# Side-chain swaps in a nanobody designed against a PemK/MazF family toxin

The target is a type II toxin-antitoxin system PemK/MazF family toxin from Cyanophyceae.

Target sequence: MSEMIKFLSYGDIVLVALPSNQPQGHEQEGKKPAIIVGIPKGVTRYPLILLAPLTSKIGKWALENPLMYPKLSPRVDALPQESVVLLDQIRAVDVKRVISYLGSLTSNEYELIQNGLSKIFNINGA

Starting nanobody, numbered sequentially along the chain: QVQLVESGGGLVQAGGSLRLSCAASGFTFPILMMRWYRQAPGKEREWVAAIYGLNDNTYYADSVKGRFTISRDNAKNTVYLQMNSLKPEDTAVYYCNVLVRLRVFDREDYWGQGTQVTVSA

The two are predicted to dock like this:
Amino acid sequence: MSEMIKFLSYGDIVLVALPSNQPQGHEQEGKKPAIIVGIPKGVTRYPLILLAPLTSKIGKWALENPLMYPKLSPRVDALPQESVVLLDQIRAVDVKRVISYLGSLTSNEYELIQNGLSKIFNINGA
Amino acid sequence: QVQLVESGGGLVQAGGSLRLSCAASGFTFPILMMRWYRQAPGKEREWVAAIYGLNDNTYYADSVKGRFTISRDNAKNTVYLQMNSLKPEDTAVYYCNVLVRLRVFDREDYWGQGTQVTVSA
């Protein structure tokens, strides 16, 4: 199980089992595709990864905020519908929750995510 | 390096059965999606079945549902396609496929060389 993390990278698209939360809010739950946005380096306490879930339920909220909700084109083998990345729902999960590798973003697609991540985390403060 | 080798094809009468194997090497996988495709002469390659995830989730094309079963043995790094109730229209070269990331942002589909299945009337 923890050996799987060797074969994962940021920019990968994975199917992941997101836990249910108590209290229940607006966080994504269940089997969802997600983008890996970080893998902790070095010797770590637990085999965790950082990911942002995807949704194909695209509304006005996503179209008006493409920095927070980058759009990804459909893919035959991974994402059959147009999807947006939910950068406001980044979370840590144990690598055990990864069900399957679905594919990987291109460098151009990941730049959109990187830009949103920089904004969320105030990297380069400007 | 990723390699896929299909075997188990052959000639079979309609109504018969065959079991295809795809031996995989060059990657460690319980999480990769492995797929079977087929291509009949003069036709486009079509998807047949897929298996993925640690609990071996499976999906099938409508044309083979109930007749074909995909499975795998992770210890042998091998994927199988059990084909029952074969019909002449199942005649094709069958290909195994996996999508693997080579480098960050660089993924590639790998294909085997294929194995011929011929179903006689």

All structures and effects of sequence changes described here are computed predictions, not measurements.

## Pro30→Ile

The first mutant is built on the starting nanobody, the initial template. It replaces Pro30 in CDR1, which rests against Met4 in a target helix. Predicted binding is essentially unchanged, and the template stays. Ile30 finds no lasting partner on the target, suggesting that the contact with Met4 contributes little.

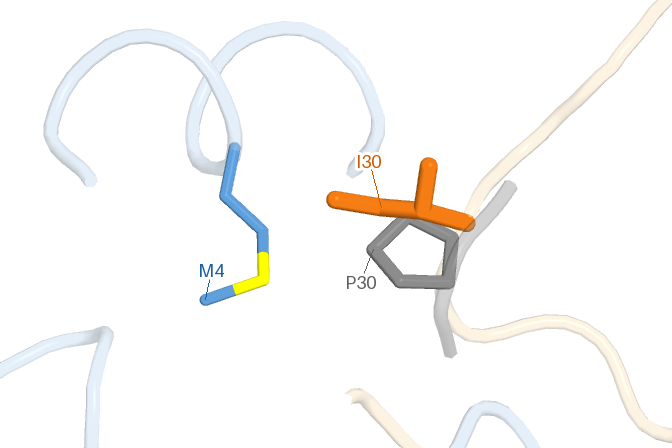
Pro30→Ile near target Met4, with the old side chain in gray, the new one in orange and the target in blue. Only one of the repeated predictions is pictured each time, with dashes for its possible hydrogen bonds; a bond that most other predictions lack is treated as absent in the text.

## Gly53→Glu

Gly53, in CDR2, just grazes the target strand residues Ile99 and Ser100. The swap is predicted to be strongly deleterious and is discarded. The mutant has no reliable placement on the target, so its contacts cannot be read. A carboxylate may be hard to accommodate here without a partner to offset its charge.

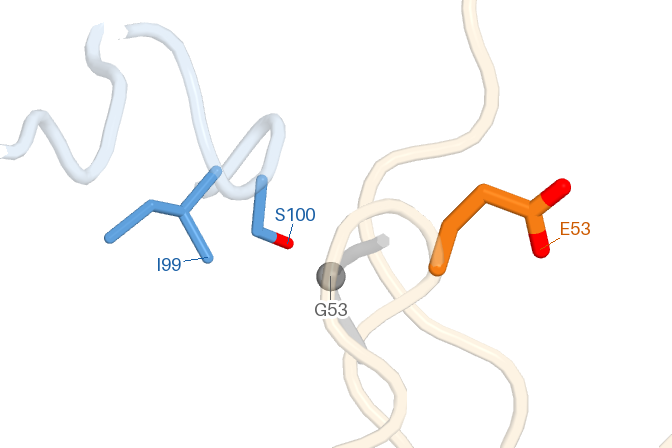
Gly53→Glu laid onto the template's pose, beside target Ile99 and Ser100.

## Val104→Ile

Val104, in CDR3, leans on Tyr10 in a target loop. Lengthening it to isoleucine is predicted to be neutral, so valine remains. Ile104 meets the same tyrosine, and its extra carbon apparently adds nothing useful.

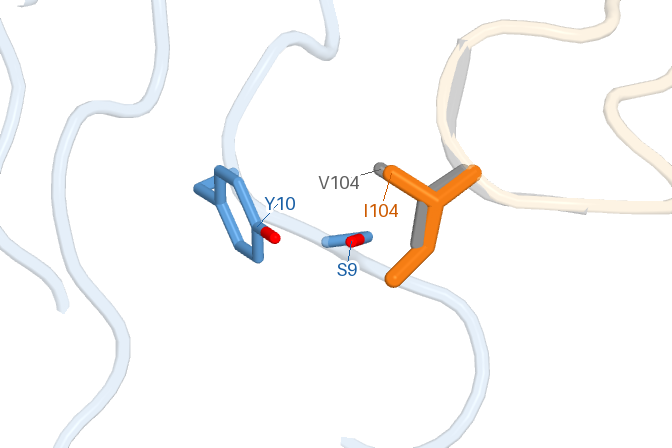
Val104→Ile with target Ser9 and Tyr10.

## Ile31→Phe, Leu99→Pro, Phe105→Leu and Arg107→Leu

In CDR1, Ile31 touches target Met4, Ser100 and Tyr101 and hydrogen-bonds through its backbone to the latter two. In CDR3, Leu99 contacts target Tyr101, while Phe105 lies against target Tyr10, Leu105, Thr106, Ser107 and Tyr110. The binder's Arg107 bonds to the backbone of target Ser104 but sits near the like-charged Arg75.

Together, the swaps are predicted to diminish binding greatly, and none is kept. No credible complex emerges. Proline may distort CDR3, and the leucines give up an aromatic ring and a hydrogen-bond donor, but these effects cannot be separated.

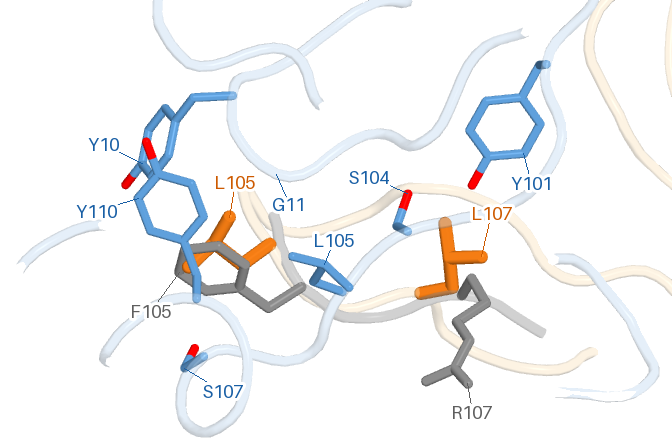
Phe105→Leu and Arg107→Leu with target residues including Tyr10, Ser104 and Tyr110.

## Gly53→Arg, Tyr59→Ile and Val104→Thr

Gly53 lies at the edge of target Ile99 and Ser100, Tyr59 in CDR2 has no consistent target contact, and Val104 touches target Tyr10. Predicted binding is reduced, leaving the starting design as the template. The mutant's position on the target is uncertain, so contacts offer no explanation and no single swap can be blamed.

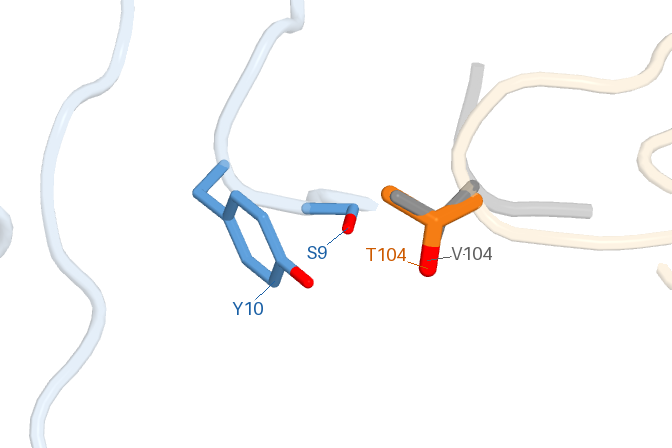
Val104→Thr beside target Ser9 and Tyr10.

## Leu32→Val, Met33→Glu and Gly53→Ser

In CDR1, Leu32 sits against target Tyr101, and Met33 brushes target Ser100, Tyr101 and Leu102. Gly53 is again only marginally in contact. This combination is predicted to boost binding and becomes the template.

The nanobody shifts on the target. Val32 keeps the Tyr101 contact, Glu33 skims that residue, and Ser53 now meets target Phe7. The binder's Tyr52 gains target Val98 and Tyr101, and Leu54 gains Phe7. Meanwhile, Ile31 loses Met4 and its backbone bond to Tyr101, and the binder's Arg101 no longer presses against Asp12. Closer seating of CDR2 on a hydrophobic surface plausibly explains the gain, which belongs to the swaps as a group.

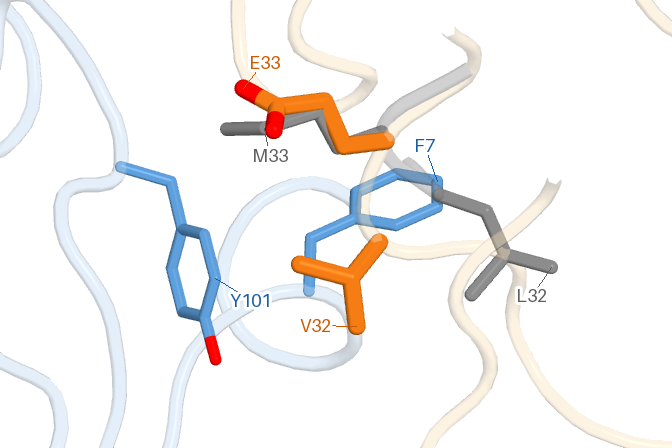
Leu32→Val and Met33→Glu with target Phe7 and Tyr101, the old binder laid onto the new pose.

## Leu54→Ile

In the new template, Leu54 of CDR2 nestles among target Met4, Phe7, Leu8 and Val98. Exchanging it for its isomer is predicted to be very harmful, and leucine is retained. No dependable pose is obtained. Since size and hydrophobicity are conserved, shape is the likely issue: isoleucine branches next to the backbone and may not fit this cluster.

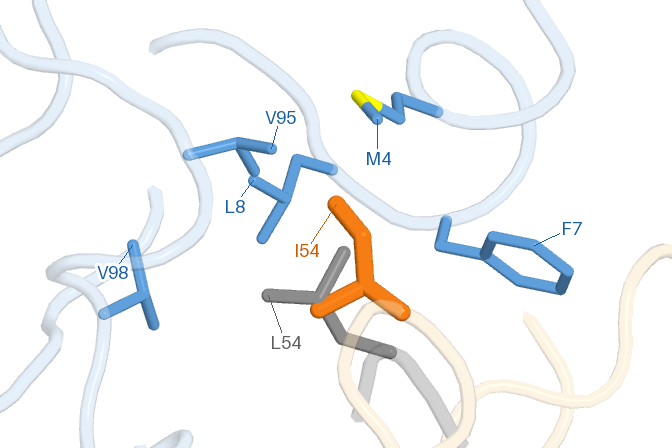
Leu54→Ile among target Met4, Phe7, Leu8, Val95 and Val98.

## Phe105→Tyr

The binder's Phe105 now rests on target Thr106, Ser107 and Tyr110, where a loop runs into a helix. Adding a hydroxyl is predicted to diminish binding, so the swap is dropped. Tyr105 keeps Ser107 and Tyr110 but trades Thr106 for Tyr10. The hydroxyl gains no hydrogen bond to the target and may push the ring from its preferred position.

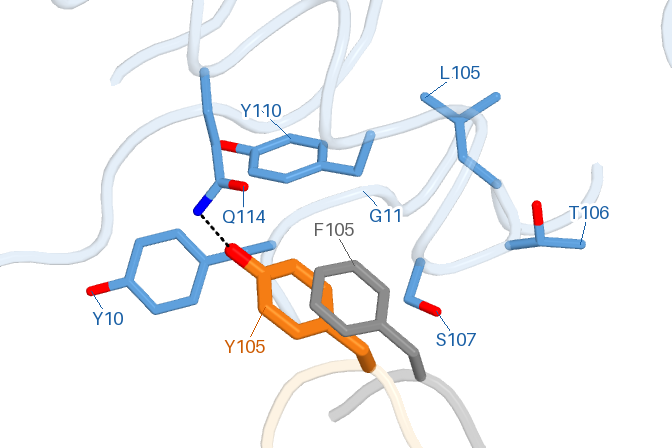
Phe105→Tyr with target residues including Tyr10, Thr106, Ser107 and Tyr110.

## Val104→Thr

Val104 touches target Tyr10 and, in this template, hydrogen-bonds through its backbone to target Ser9. Made alone, the swap to threonine is predicted to be beneficial, and it is carried forward. Thr104 makes the same contacts, so they do not explain the gain. Threonine keeps valine's branched shape, and its hydroxyl may better suit a partly exposed site.

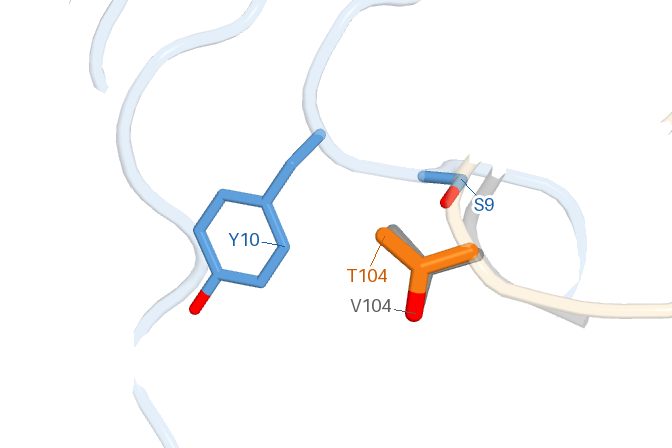
Val104→Thr next to target Ser9 and Tyr10.

## Tyr59→Ile

Tyr59 lies against target Ser100 in the current pose. The swap is predicted to be harmless but brings no gain, and the template is unaltered. Ile59 only just reaches Ser100, which implies that the aromatic contact is dispensable.

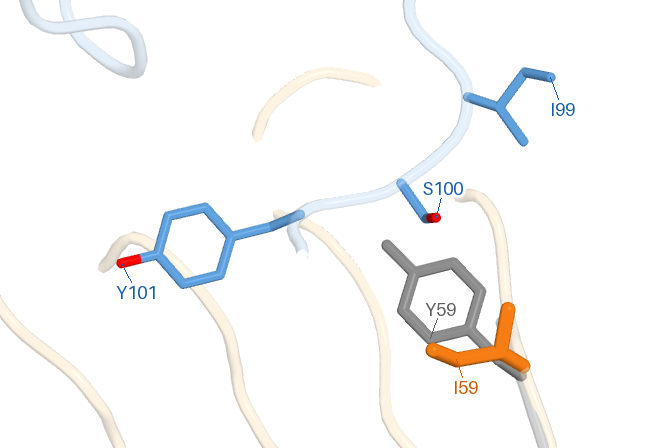
Tyr59→Ile near target Ile99, Ser100 and Tyr101.

## Val32→Leu, Tyr52→Leu, Tyr59→Ile and Leu99→Tyr

The binder's Val32 and Leu99 both touch target Tyr101. Tyr52 covers target Val98, Ser100 and Tyr101, and Tyr59 adjoins Ser100. Predicted binding is improved, and all four swaps enter the template, restoring the original leucine at position 32.

Leu32 spans target Phe7 and Tyr101, Leu52 adds target Ile99 to its partners, Ile59 moves onto Ile99, and Tyr99 stays with Tyr101. Elsewhere, Glu33 gains a hydrogen bond to target Ser100 and Pro30 reaches target Lys6. Leu54 lets go of Met4 and Val98, and the binder's Asn55 loses a bond to the Ile99 backbone. Slimmer aliphatic side chains in CDR2 may fit the target strand more closely, although no swap is isolated as the cause.

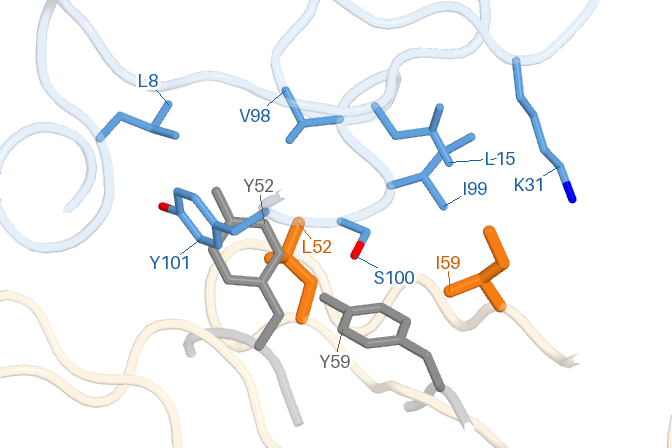
Tyr52→Leu and Tyr59→Ile with target residues including Val98, Ile99, Ser100 and Tyr101.

## Asn57→Met

Asn57, in CDR2, hydrogen-bonds to the backbone of target Lys96 and Val98. With methionine here, predicted binding is sharply reduced, so asparagine stays. The mutant cannot be placed on the target with confidence. Methionine lacks the amide needed for these bonds, and their loss probably removes an anchor for the loop.

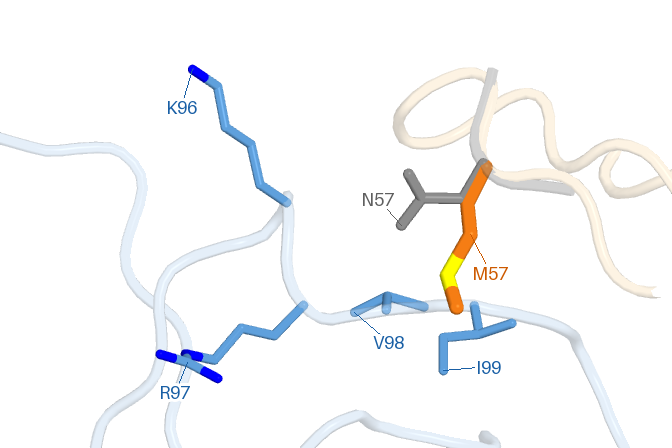
Asn57→Met laid onto the template's pose, beside target Lys96, Arg97, Val98 and Ile99.

## Pro30→Ile, Ser53→Arg and Asp109→Asn

Pro30 touches target Lys6, Ser53 touches target Phe7, and Asp109 in CDR3 has no regular target partner. The mutant is predicted to be deleterious and is set aside.

Ile30 and Arg53 both contact Phe7, while Asn109 remains unengaged. Leu54 recovers target Met4 and Val98, and Asn55 meets target Lys96. However, Glu33 loses its bond to Ser100, and the binder's Arg101 loses both its bond to the Phe7 backbone and its salt bridge with target Asp12. These polar losses may outweigh the added packing.

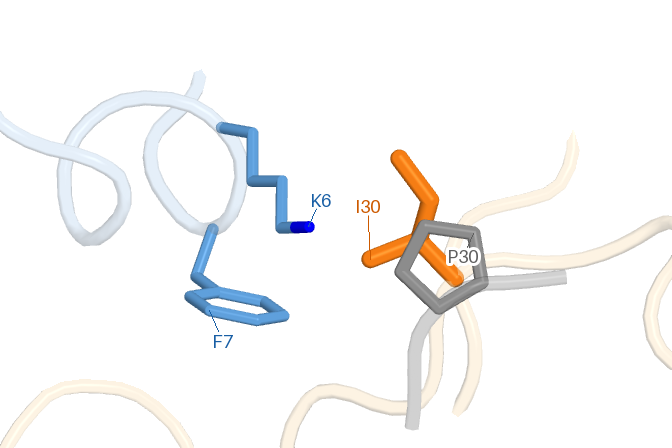
Pro30→Ile beside target Lys6 and Phe7.

## Met34→Glu

Met34, in CDR1, makes no persistent contact with the target. The swap is predicted to be helpful, and this mutant becomes the template.

Glu34 does not engage the target either. Leu54 regains target Val98, Asn55 meets target Lys96, and the binder's Arg101 exchanges its bond to the Phe7 backbone for one to the Lys6 backbone. Arg101 also loses its Asp12 salt bridge, and Thr104 leaves target Tyr10. These mixed changes do not clearly explain the gain, which is presumably indirect. Position 34 usually points into a nanobody's core, so a charge there could carry a folding cost.

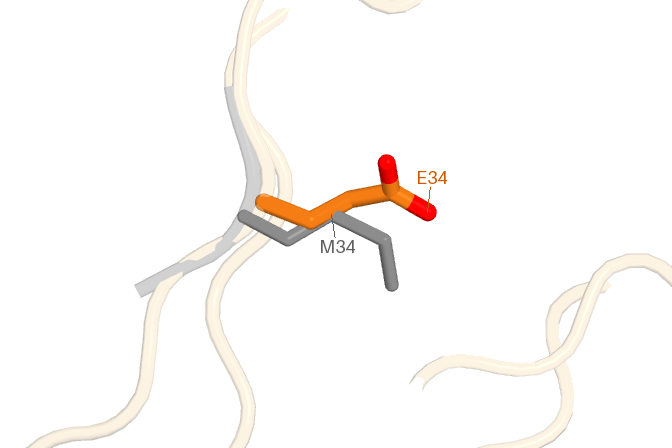
Met34→Glu, with no target residue close enough to be drawn.

## Pro30→Ile

Pro30 still touches target Lys6 in the template carrying Glu34. The swap is predicted to be neutral and is not adopted. Ile30 contacts both Lys6 and Phe7, while Asn55 loses target Lys96. As in the starting design, this position seems indifferent to the choice between proline and isoleucine.

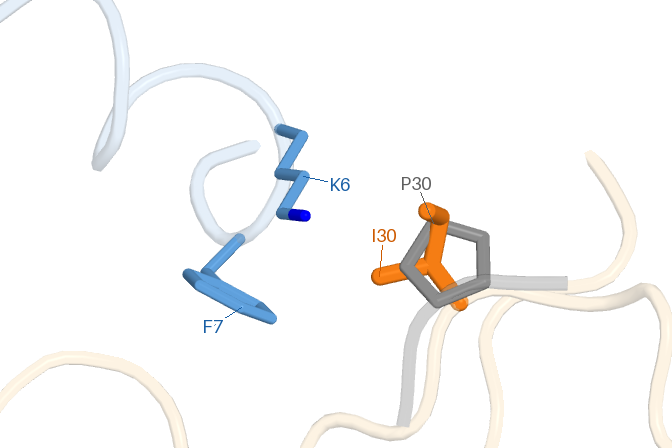
Pro30→Ile with target Lys6 and Phe7.

## Leu32→Arg, Ser53→Thr, Arg101→Lys and Arg107→Met

Leu32 contacts target Phe7 and Tyr101, and Ser53 contacts Phe7. The binder's Arg101 bonds to the backbone of target Lys6 and Leu8 and lies against Ser9. Arg107 now forms a salt bridge with target Asp12 and touches Ser104. The swaps are predicted to be severely harmful, and the template stands.

Arg32 leaves Phe7, touches Leu8 and Tyr101, bonds to Ser9 and takes over the Asp12 salt bridge. Thr53 keeps Phe7, and Met107 keeps only Ser104. Lys101 bonds to Ser9 instead of the target backbone, and Thr104 loses its own bond to Ser9. The new polar contacts apparently cannot replace the original network, though the cost cannot be assigned to one swap.

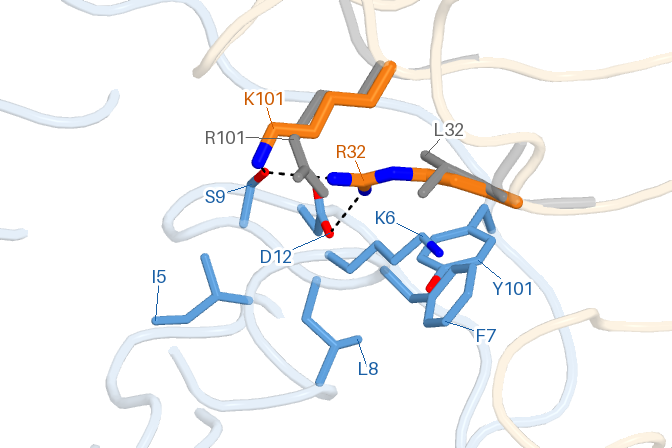
Leu32→Arg and Arg101→Lys with target residues including Lys6, Phe7, Leu8, Ser9, Asp12 and Tyr101.

## Leu52→Met, Leu54→Lys and Arg101→Asn

Leu52 lies along target Val98 through Tyr101, and Leu54 sits among target Met4, Phe7, Leu8, Val95 and Val98. The binder's Arg101 holds the backbone of Lys6 and Leu8. This mutant is predicted to diminish binding drastically and is discarded. It yields no trustworthy pose. Lysine would bring a charge into a hydrophobic cluster, and asparagine may be too short for arginine's bonds, but neither is tested alone.

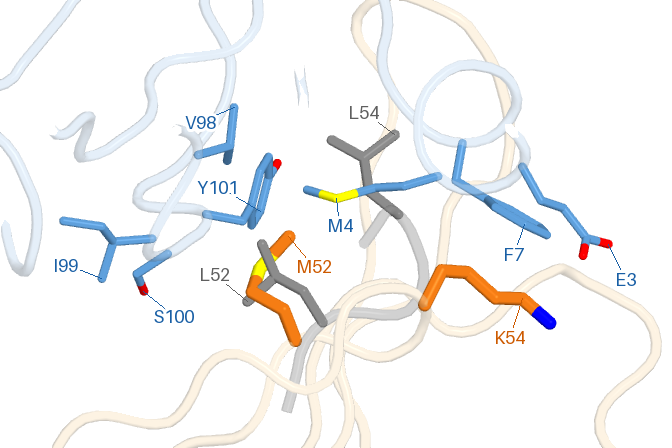
Leu54→Lys and Leu52→Met with target residues including Met4, Phe7, Val98 and Tyr101.

## Ser53→Arg

Ser53 rests against target Phe7. With arginine in its place, predicted binding is about the same, so serine remains. Arg53 keeps the Phe7 contact, showing that a long side chain can be accommodated in this model. Because Pro30→Ile is also neutral here, the earlier loss with both swaps may reflect Asp109→Asn, the combination or the different template.

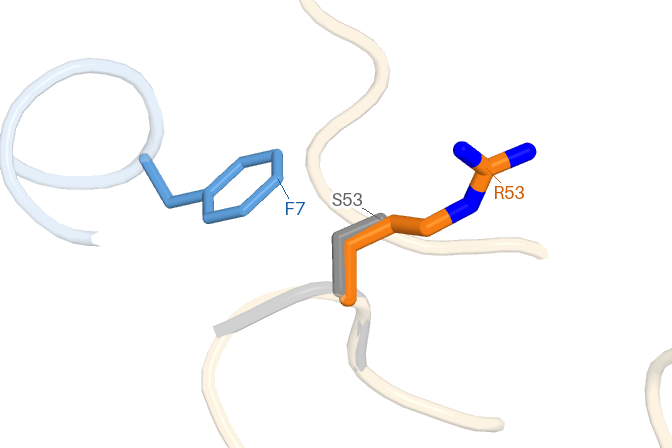
Ser53→Arg beside target Phe7.

## The best design

The best design is the template obtained with Met34→Glu. Its predicted binding is greatly improved over the start, and its interface is modelled with confidence. It carries Met33→Glu, Met34→Glu, Tyr52→Leu, Gly53→Ser, Tyr59→Ile, Leu99→Tyr and Val104→Thr.

Final sequence: QVQLVESGGGLVQAGGSLRLSCAASGFTFPILEERWYRQAPGKEREWVAAILSLNDNTIYADSVKGRFTISRDNAKNTVYLQMNSLKPEDTAVYYCNVYVRLRTFDREDYWGQGTQVTVSA

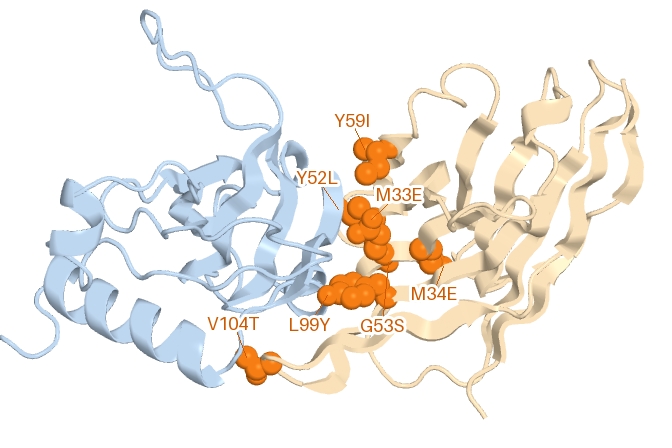
The final complex, with the target in pale blue, the binder in pale orange and side chains that differ from the start as orange spheres.

## What the predictions favor against this target

The predictions favor hydrophobic side chains of the right shape on the target's N-terminal helix and the segment from Val95 to Tyr101. The clearest case is the binder's Leu54, set among target Met4, Phe7, Leu8, Val95 and Val98. Leu32, Leu52, Ile59 and Tyr99 extend the coverage across target Phe7 and Val98 to Tyr101, although their support comes from combined swaps. The binder's Phe105 supplies a plain aromatic ring against target Tyr110.

Around this packing, the models favor polar side chains that bond to the target backbone: Asn55 and Asn57 at Val95, Lys96 and Val98, Arg101 at Lys6 and Leu8, and Arg35 at Tyr101. Of these, only Asn57 is tested alone. The binder's Glu33 bonds to target Ser100, and Arg107 pairs with target Asp12. Threonine is preferred to valine at binder position 104, and Glu34 helps for unclear reasons.

Binder positions 30 and 59 accept isoleucine, and position 53 accepts arginine in the final setting. The single swaps to avoid are isoleucine at 54, methionine at 57, tyrosine at 105 and, at least in the starting design, glutamate at 53. Mutants that replace Arg101 or Arg107 along with other residues also fare poorly in the predictions.